User: The target is the sigma 54 modulation protein, or S30EA ribosomal protein, from Tautonia, possibly just one domain of it. The binder is a nanobody.

Target sequence: MQLEIRHDRTPLDAKARDHIERRLGFALDRFSRRIDRVTVFLSDQNGPRGGQDLRCRVVVNLPAAEPVVVDATEAGLAPAIDRAAHRARHAVGSLLGRRRSYRPPD

Starting nanobody: QVQLQESGGGLVQAGGSLRLSCAASGRTLSNVIMGWFRQAPGKEREFVATVRFSNNFIVYADFVKGRFTLSRDNAKNMVYLQMNSLKPEDTAVYYCGANQRSDSLSNPSAFDYWGQGTQVTVSS

Predicted structure:
Amino acid sequence: MQLEIRHDRTPLDAKARDHIERRLGFALDRFSRRIDRVTVFLSDQNGPRGGQDLRCRVVVNLPAAEPVVVDATEAGLAPAIDRAAHRARHAVGSLLGRRRSYRPPD
Amino acid sequence: QVQLQESGGGLVQAGGSLRLSCAASGRTLSNVIMGWFRQAPGKEREFVATVRFSNNFIVYADFVKGRFTLSRDNAKNMVYLQMNSLKPEDTAVYYCGANQRSDSLSNPSAFDYWGQGTQVTVSS
């Protein structure tokens, strides 16, 4: 499983990078053999109003399935990362669960 | 406790390729994080790519943009950096680093062990 972090206009300090690495790594570790690449996109939403200024998009590429794309927008970078990681874990788990449980109609 | 030795640097034209190797010797833990950082003259050492050995979790710096590939030999304590589509701005001393004391994959301050460095020069 590979992780790449891309940021648009948001500087990415070492603390924020460490947080993303830990949260995405922890959230997706049990699927790591089924994941090719995870790309995290960070952007400032230019919201002049507080509350939802930072967006975190996570794209999970799997060699044997369609990509998973999730988003979170929050007032701060850490909560945006946390919610996006949670959504990615759930979406990947649901995708892989459906594929394993599928049986063709009799 | 851990000794790191880089090799594979050199002079290459823009668009070219190099493969860096790092051998670790000494007492490496199964959860070691190893990889590559670089330092251009007058700049701070910056993260390029690292891997956590316990689960093969690999991280890349933004500027890599798919041009570099980090790999390791499971039978040996070796990490490699395949560098393709090299640009003049990739010119730097490349250091192999190892972190055995924390979970950080990309913060240079968390890395305890460093090699001597290998020069990569990309001419236009």

Where do they meet?

Reply: The site combines the target's first strand, from M1 to H7, with a helical face running from R17 to S32. Binder I58 in CDR2 and framework Y60 pair with the strand's backbone, while F57 lies between strand and helix and N55 reaches target D29. CDR3 meets the helix around target D18 and E21. Numbering is sequential along each chain, not by an antibody scheme. All structures and binding outcomes here are computed predictions, not measurements.

User: What do V59->A and L105->W do together in the binder?

Reply: The pair is predicted to be very damaging, so the starting design remains the running best. V59 rests against target L3 and E21, and L105 against E21, but the variant has no reliable pose. Lost packing or added bulk could be responsible.

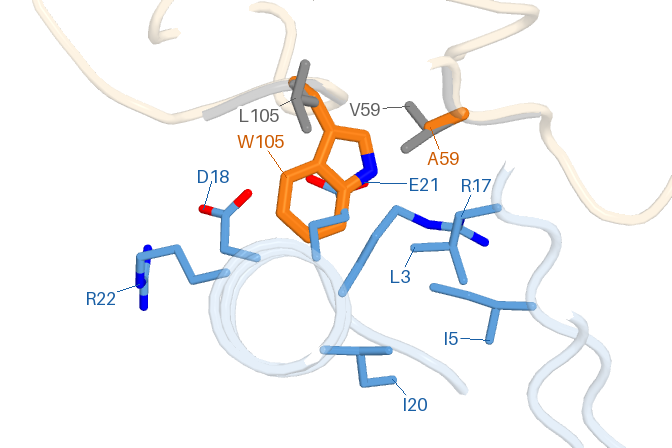
V59->A and L105->W laid onto the earlier pose near target L3 and E21, with old side chains gray, new ones orange and target residues blue. The close-ups each come from a single predicted structure, whose polar contacts are dashed; some don't hold up in repeat predictions, and the text doesn't count them.

User: And F57->Y?

Reply: It ranks far better and becomes the running best. Phenylalanine lies against target M1, L3 and G25. Tyrosine keeps those contacts, also touches E21, and hydrogen-bonds to the backbone of E21 and G25. Its hydroxyl probably anchors the ring to the helix while preserving the nonpolar packing.

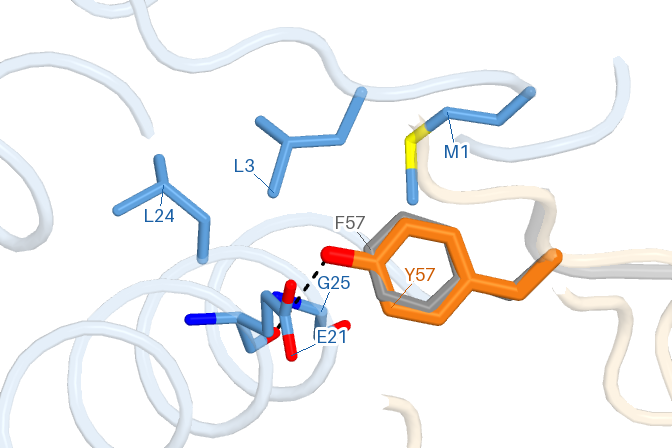
F57->Y beside target M1, L3, E21 and G25.

User: How does Y57->L fare?

Reply: The calculation strongly disfavors it, and Y57 stays. The model cannot place this variant confidently, perhaps because leucine has neither the ring nor the hydroxyl that link strand and helix.

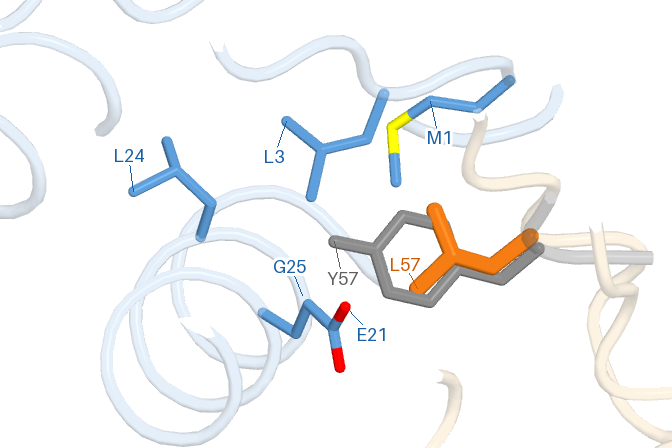
Y57->L beside target M1, L3, E21 and G25.

User: What about I58->Y with S102->D?

Reply: This variant ranks worse and is dropped. Like isoleucine, Y58 pairs with the backbone of target M1 and L3 and leans on Q2. In CDR3, S102 has no stable target contact, and D102 only grazes R22. These contacts do not explain the decline.

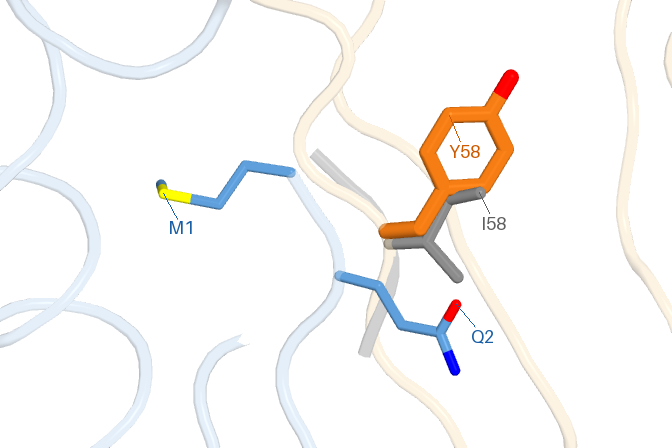
I58->Y beside target M1 and Q2.

User: And I58->Y alone?

Reply: It is predicted to be tolerated, ranking about level with the running best, which keeps I58. The contacts are unchanged, as expected when the pairing uses main-chain atoms. This points to S102->D as the likely liability in the previous variant.

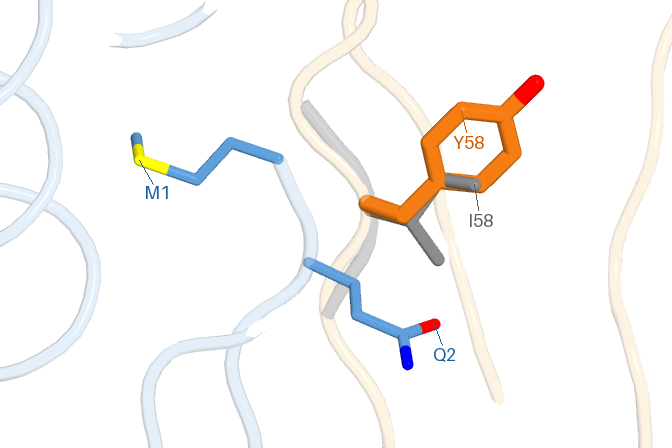
I58->Y with target M1 and Q2.

User: What happens with N55->R and Y57->F?

Reply: By the model, that variant is far less likely to bind, and neither mutation is kept. It removes the Y57 hydroxyl and the asparagine that hydrogen-bonds to target D29, and no dependable pose emerges. Arginine could in principle pair with aspartate, but opposite charges do not guarantee a fit.

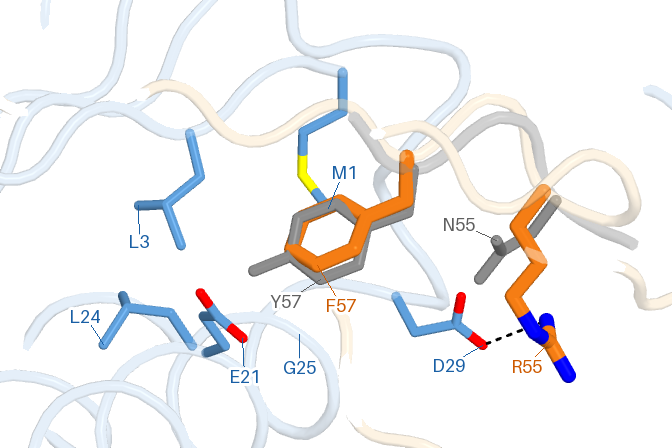
N55->R and Y57->F near target M1, L3, E21, G25 and D29.

User: How about S104->H with L105->Y?

Reply: The pair is favored by the calculation and joins Y57 in the running best. In CDR3, H104 retains serine's hydrogen bond to target D18 and adds packing against R22, while Y105 covers E21 as leucine does.

Elsewhere, binder N56 gains backbone pairing with target M1, and binder D62 trades contact with target H7 for a salt bridge to R17. Binder F47 loses contact with R17, and binder Y60 loses its backbone bond to target L3. The interface seems to settle differently, and neither mutation can be credited alone.

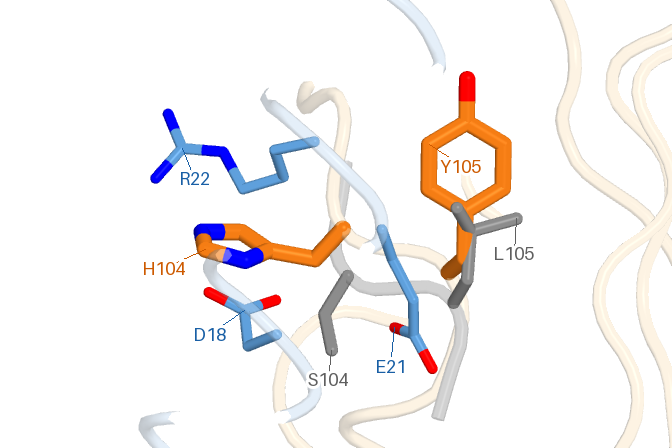
S104->H and L105->Y beside target D18, E21 and R22.

User: What does D103->G do?

Reply: It ranks worse, so D103 stays. Either residue only brushes target R22, leaving the result unexplained by contacts. Glycine may loosen CDR3, or the lost negative charge may matter near that arginine.

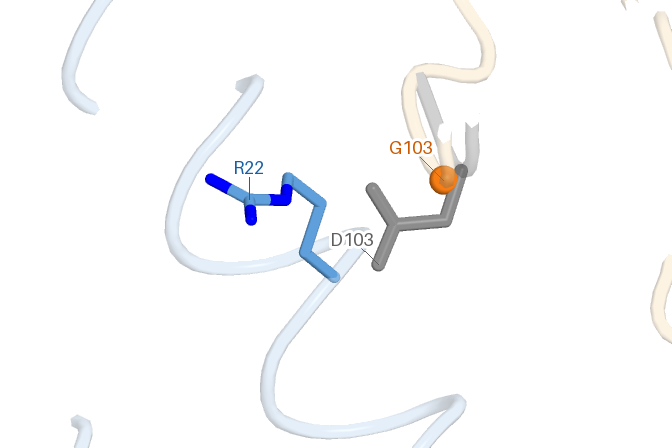
D103->G near target R22.

User: And Y57->N?

Reply: This mutation is predicted to be severely damaging and is discarded. No convincing pose remains. Asparagine can form hydrogen bonds, but is probably too short and polar to cover target M1 and L3 while reaching the helix backbone.

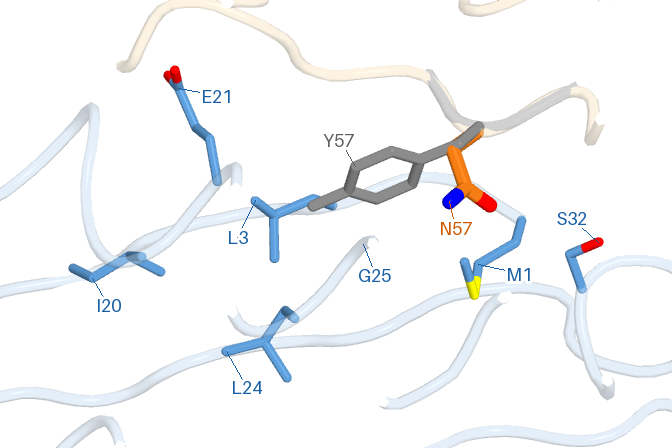
Y57->N laid onto the earlier pose near target M1, L3, E21 and G25.

User: What about N56->R with Y105->F?

Reply: Together they rank far worse, leaving the running best unchanged. N56's backbone bond to target M1 gives way to glancing contacts with M1 and R33, whose positive charge may repel R56. F105 still rests on target E21, but binder D62 loses its salt bridge to R17, and binder H104 its packing against R22. The two mutations' effects cannot be separated.

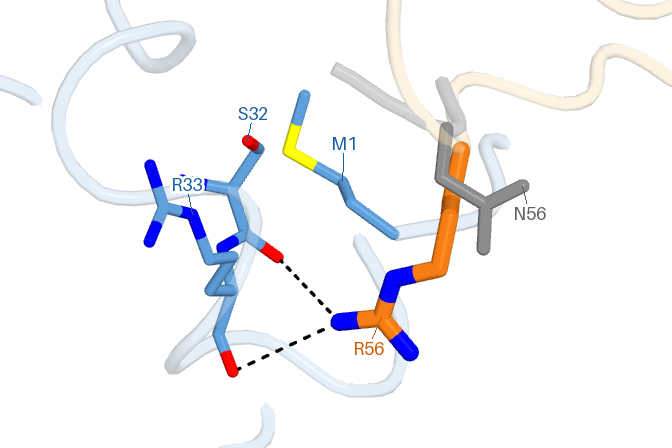
N56->R near target M1, S32 and R33.

User: How does Y57->R compare?

Reply: Binding becomes far less likely, by the model, so tyrosine stays. The variant has no trustworthy placement. A flexible, charged side chain presumably suits the nonpolar patch at target M1 and L3 poorly.

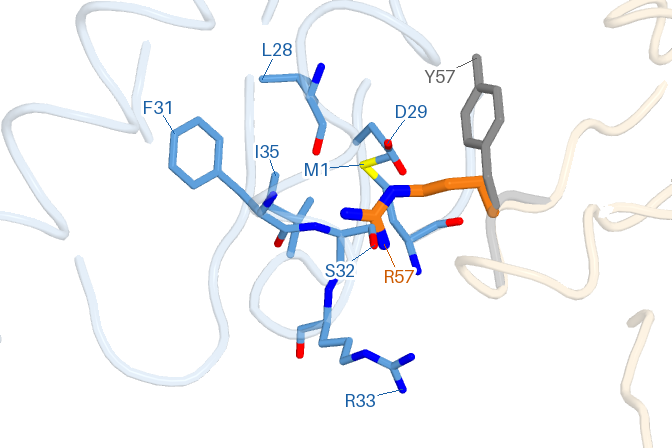
Y57->R laid onto the earlier pose, with target M1, D29, S32 and R33.

User: What does I58->Y do in the current running best?

Reply: Here it is predicted to be advantageous, and it is carried forward. Both residues pair with the backbone of target M1 and L3 and touch Q2, so the contacts do not explain the gain. Since the same mutation is neutral without H104 and Y105, its value appears to depend on the surrounding design.

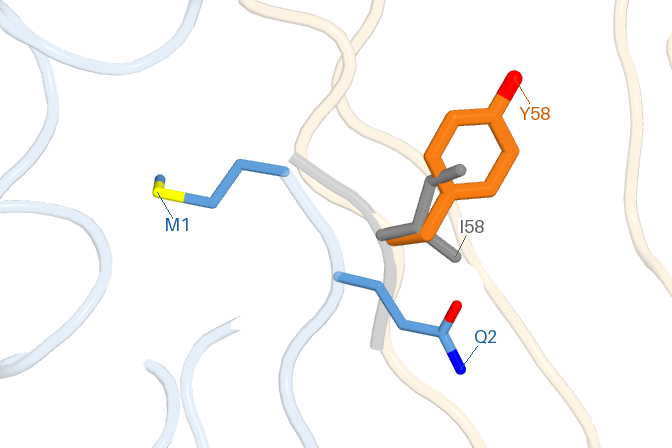
I58->Y next to target M1 and Q2.

User: And N55->W?

Reply: It is heavily disfavored by the calculation, and N55 is retained. Asparagine hydrogen-bonds to target D29, whereas the tryptophan variant cannot be placed reliably. Along with the variant containing R55, this suggests that large side chains fit poorly here.

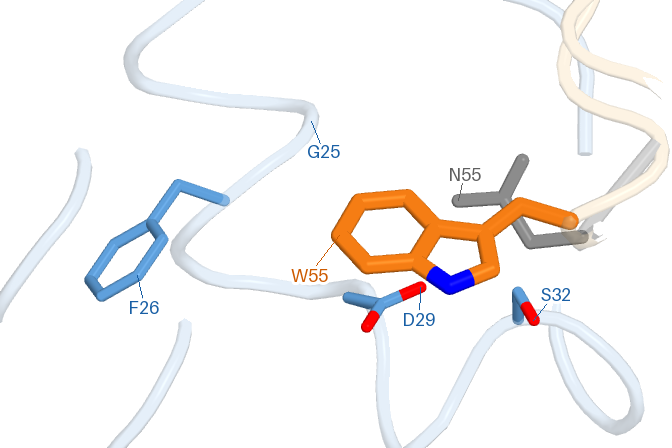
N55->W laid onto the earlier pose near target G25, F26, D29 and S32.

User: What happens with S106->Y?

Reply: The variant ranks far worse and is set aside. S106 in CDR3 hydrogen-bonds to target E21, and with tyrosine the pose becomes uncertain. Both carry a hydroxyl, but the ring probably displaces it and crowds the helix.

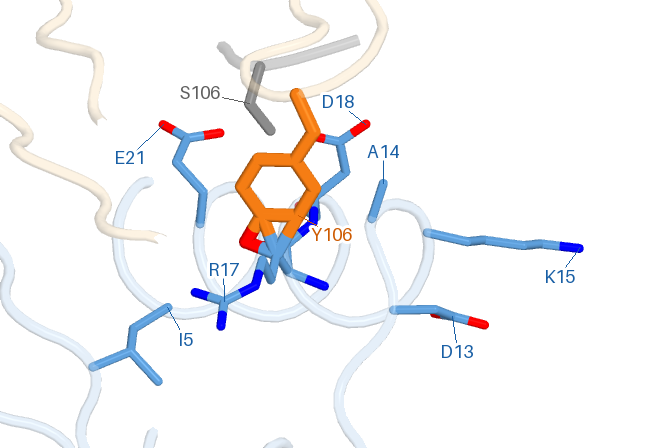
S106->Y near target A14, R17, D18 and E21.

User: How about N56->D with Y57->L?

Reply: The combination is predicted to be very damaging and is not kept. D56 preserves the backbone bond to target M1 and adds a salt bridge to R33. L57 touches target M1 and L3 but loses tyrosine's G25 packing and hydrogen bonds to the helix. Given the earlier result for leucine alone, that loss probably outweighs any benefit from the bridge.

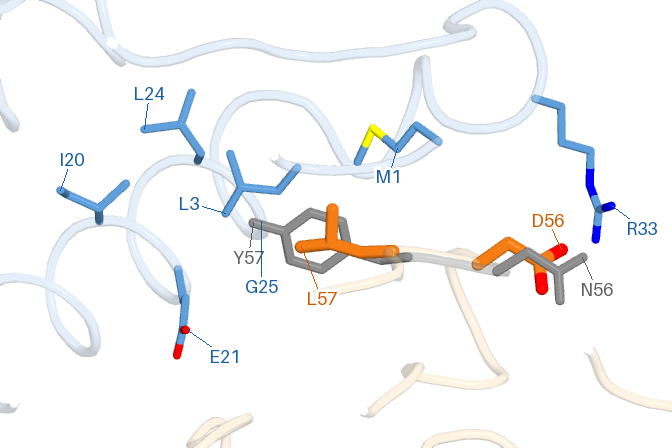
N56->D and Y57->L near target M1, L3, E21, G25 and R33.

User: And V59->T with Y105->F?

Reply: The model makes this variant far less likely to bind, so V59 and Y105 stay. Position 59 shifts its packing from target E21 to L3, F105 remains against E21, and binder F47 regains target R17. Both variants containing F105 fare badly, hinting that the tyrosine hydroxyl matters, but neither isolates it, and threonine's polarity could also contribute.

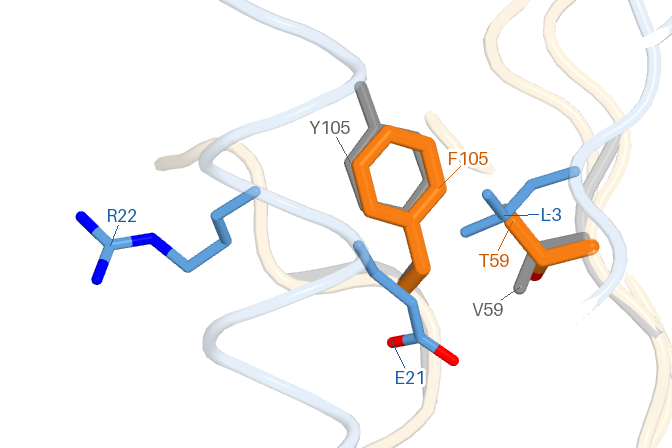
V59->T and Y105->F near target L3, E21 and R22.

User: What does Y57->F do alone?

Reply: It ranks worse, and the running best stands. Phenylalanine keeps the packing against target M1, L3 and G25 and adds L24, but loses the hydrogen bonds to the backbone of E21 and G25. This supports a role for the hydroxyl itself.

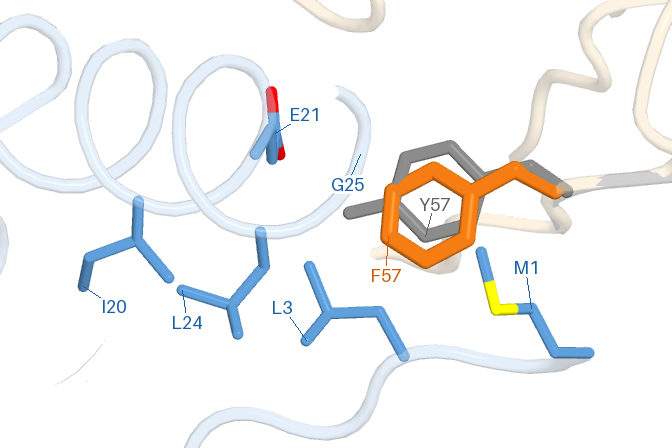
Y57->F beside target M1, L3, E21, L24 and G25.

User: Which design is best overall?

Reply: The one carrying F57->Y, I58->Y, S104->H and L105->Y. It ranks far better than the start, and its interface is confidently predicted.

Final sequence: QVQLQESGGGLVQAGGSLRLSCAASGRTLSNVIMGWFRQAPGKEREFVATVRFSNNYYVYADFVKGRFTLSRDNAKNMVYLQMNSLKPEDTAVYYCGANQRSDHYSNPSAFDYWGQGTQVTVSS

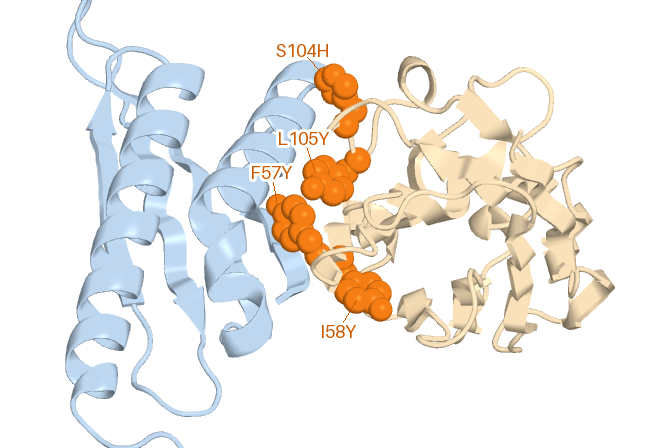
The final complex, with the target pale blue, the binder pale orange and side chains that differ from the start as orange spheres.

User: What does this target want from a binder?

Reply: Above all, the predictions favor tyrosine at binder position 57, with its ring against target M1 and L3 and its hydroxyl at the helix backbone. Beside it, binder N56 and Y58 pair with the target strand through their backbones, and V59 rests on target E21.

Along the helix, they favor small polar side chains at binder 55 and 106, hydrogen-bonding to target D29 and E21. Binder H104 and Y105 are favored as a pair over target D18, R22 and E21, and acidic binder D62 meets target R17.

They argue against replacing Y57, putting bulky residues at 55 or 106, or using glycine at 103. Binder D102, R56, A59, T59, F105 and W105 are also suspect, though each appears only alongside another mutation.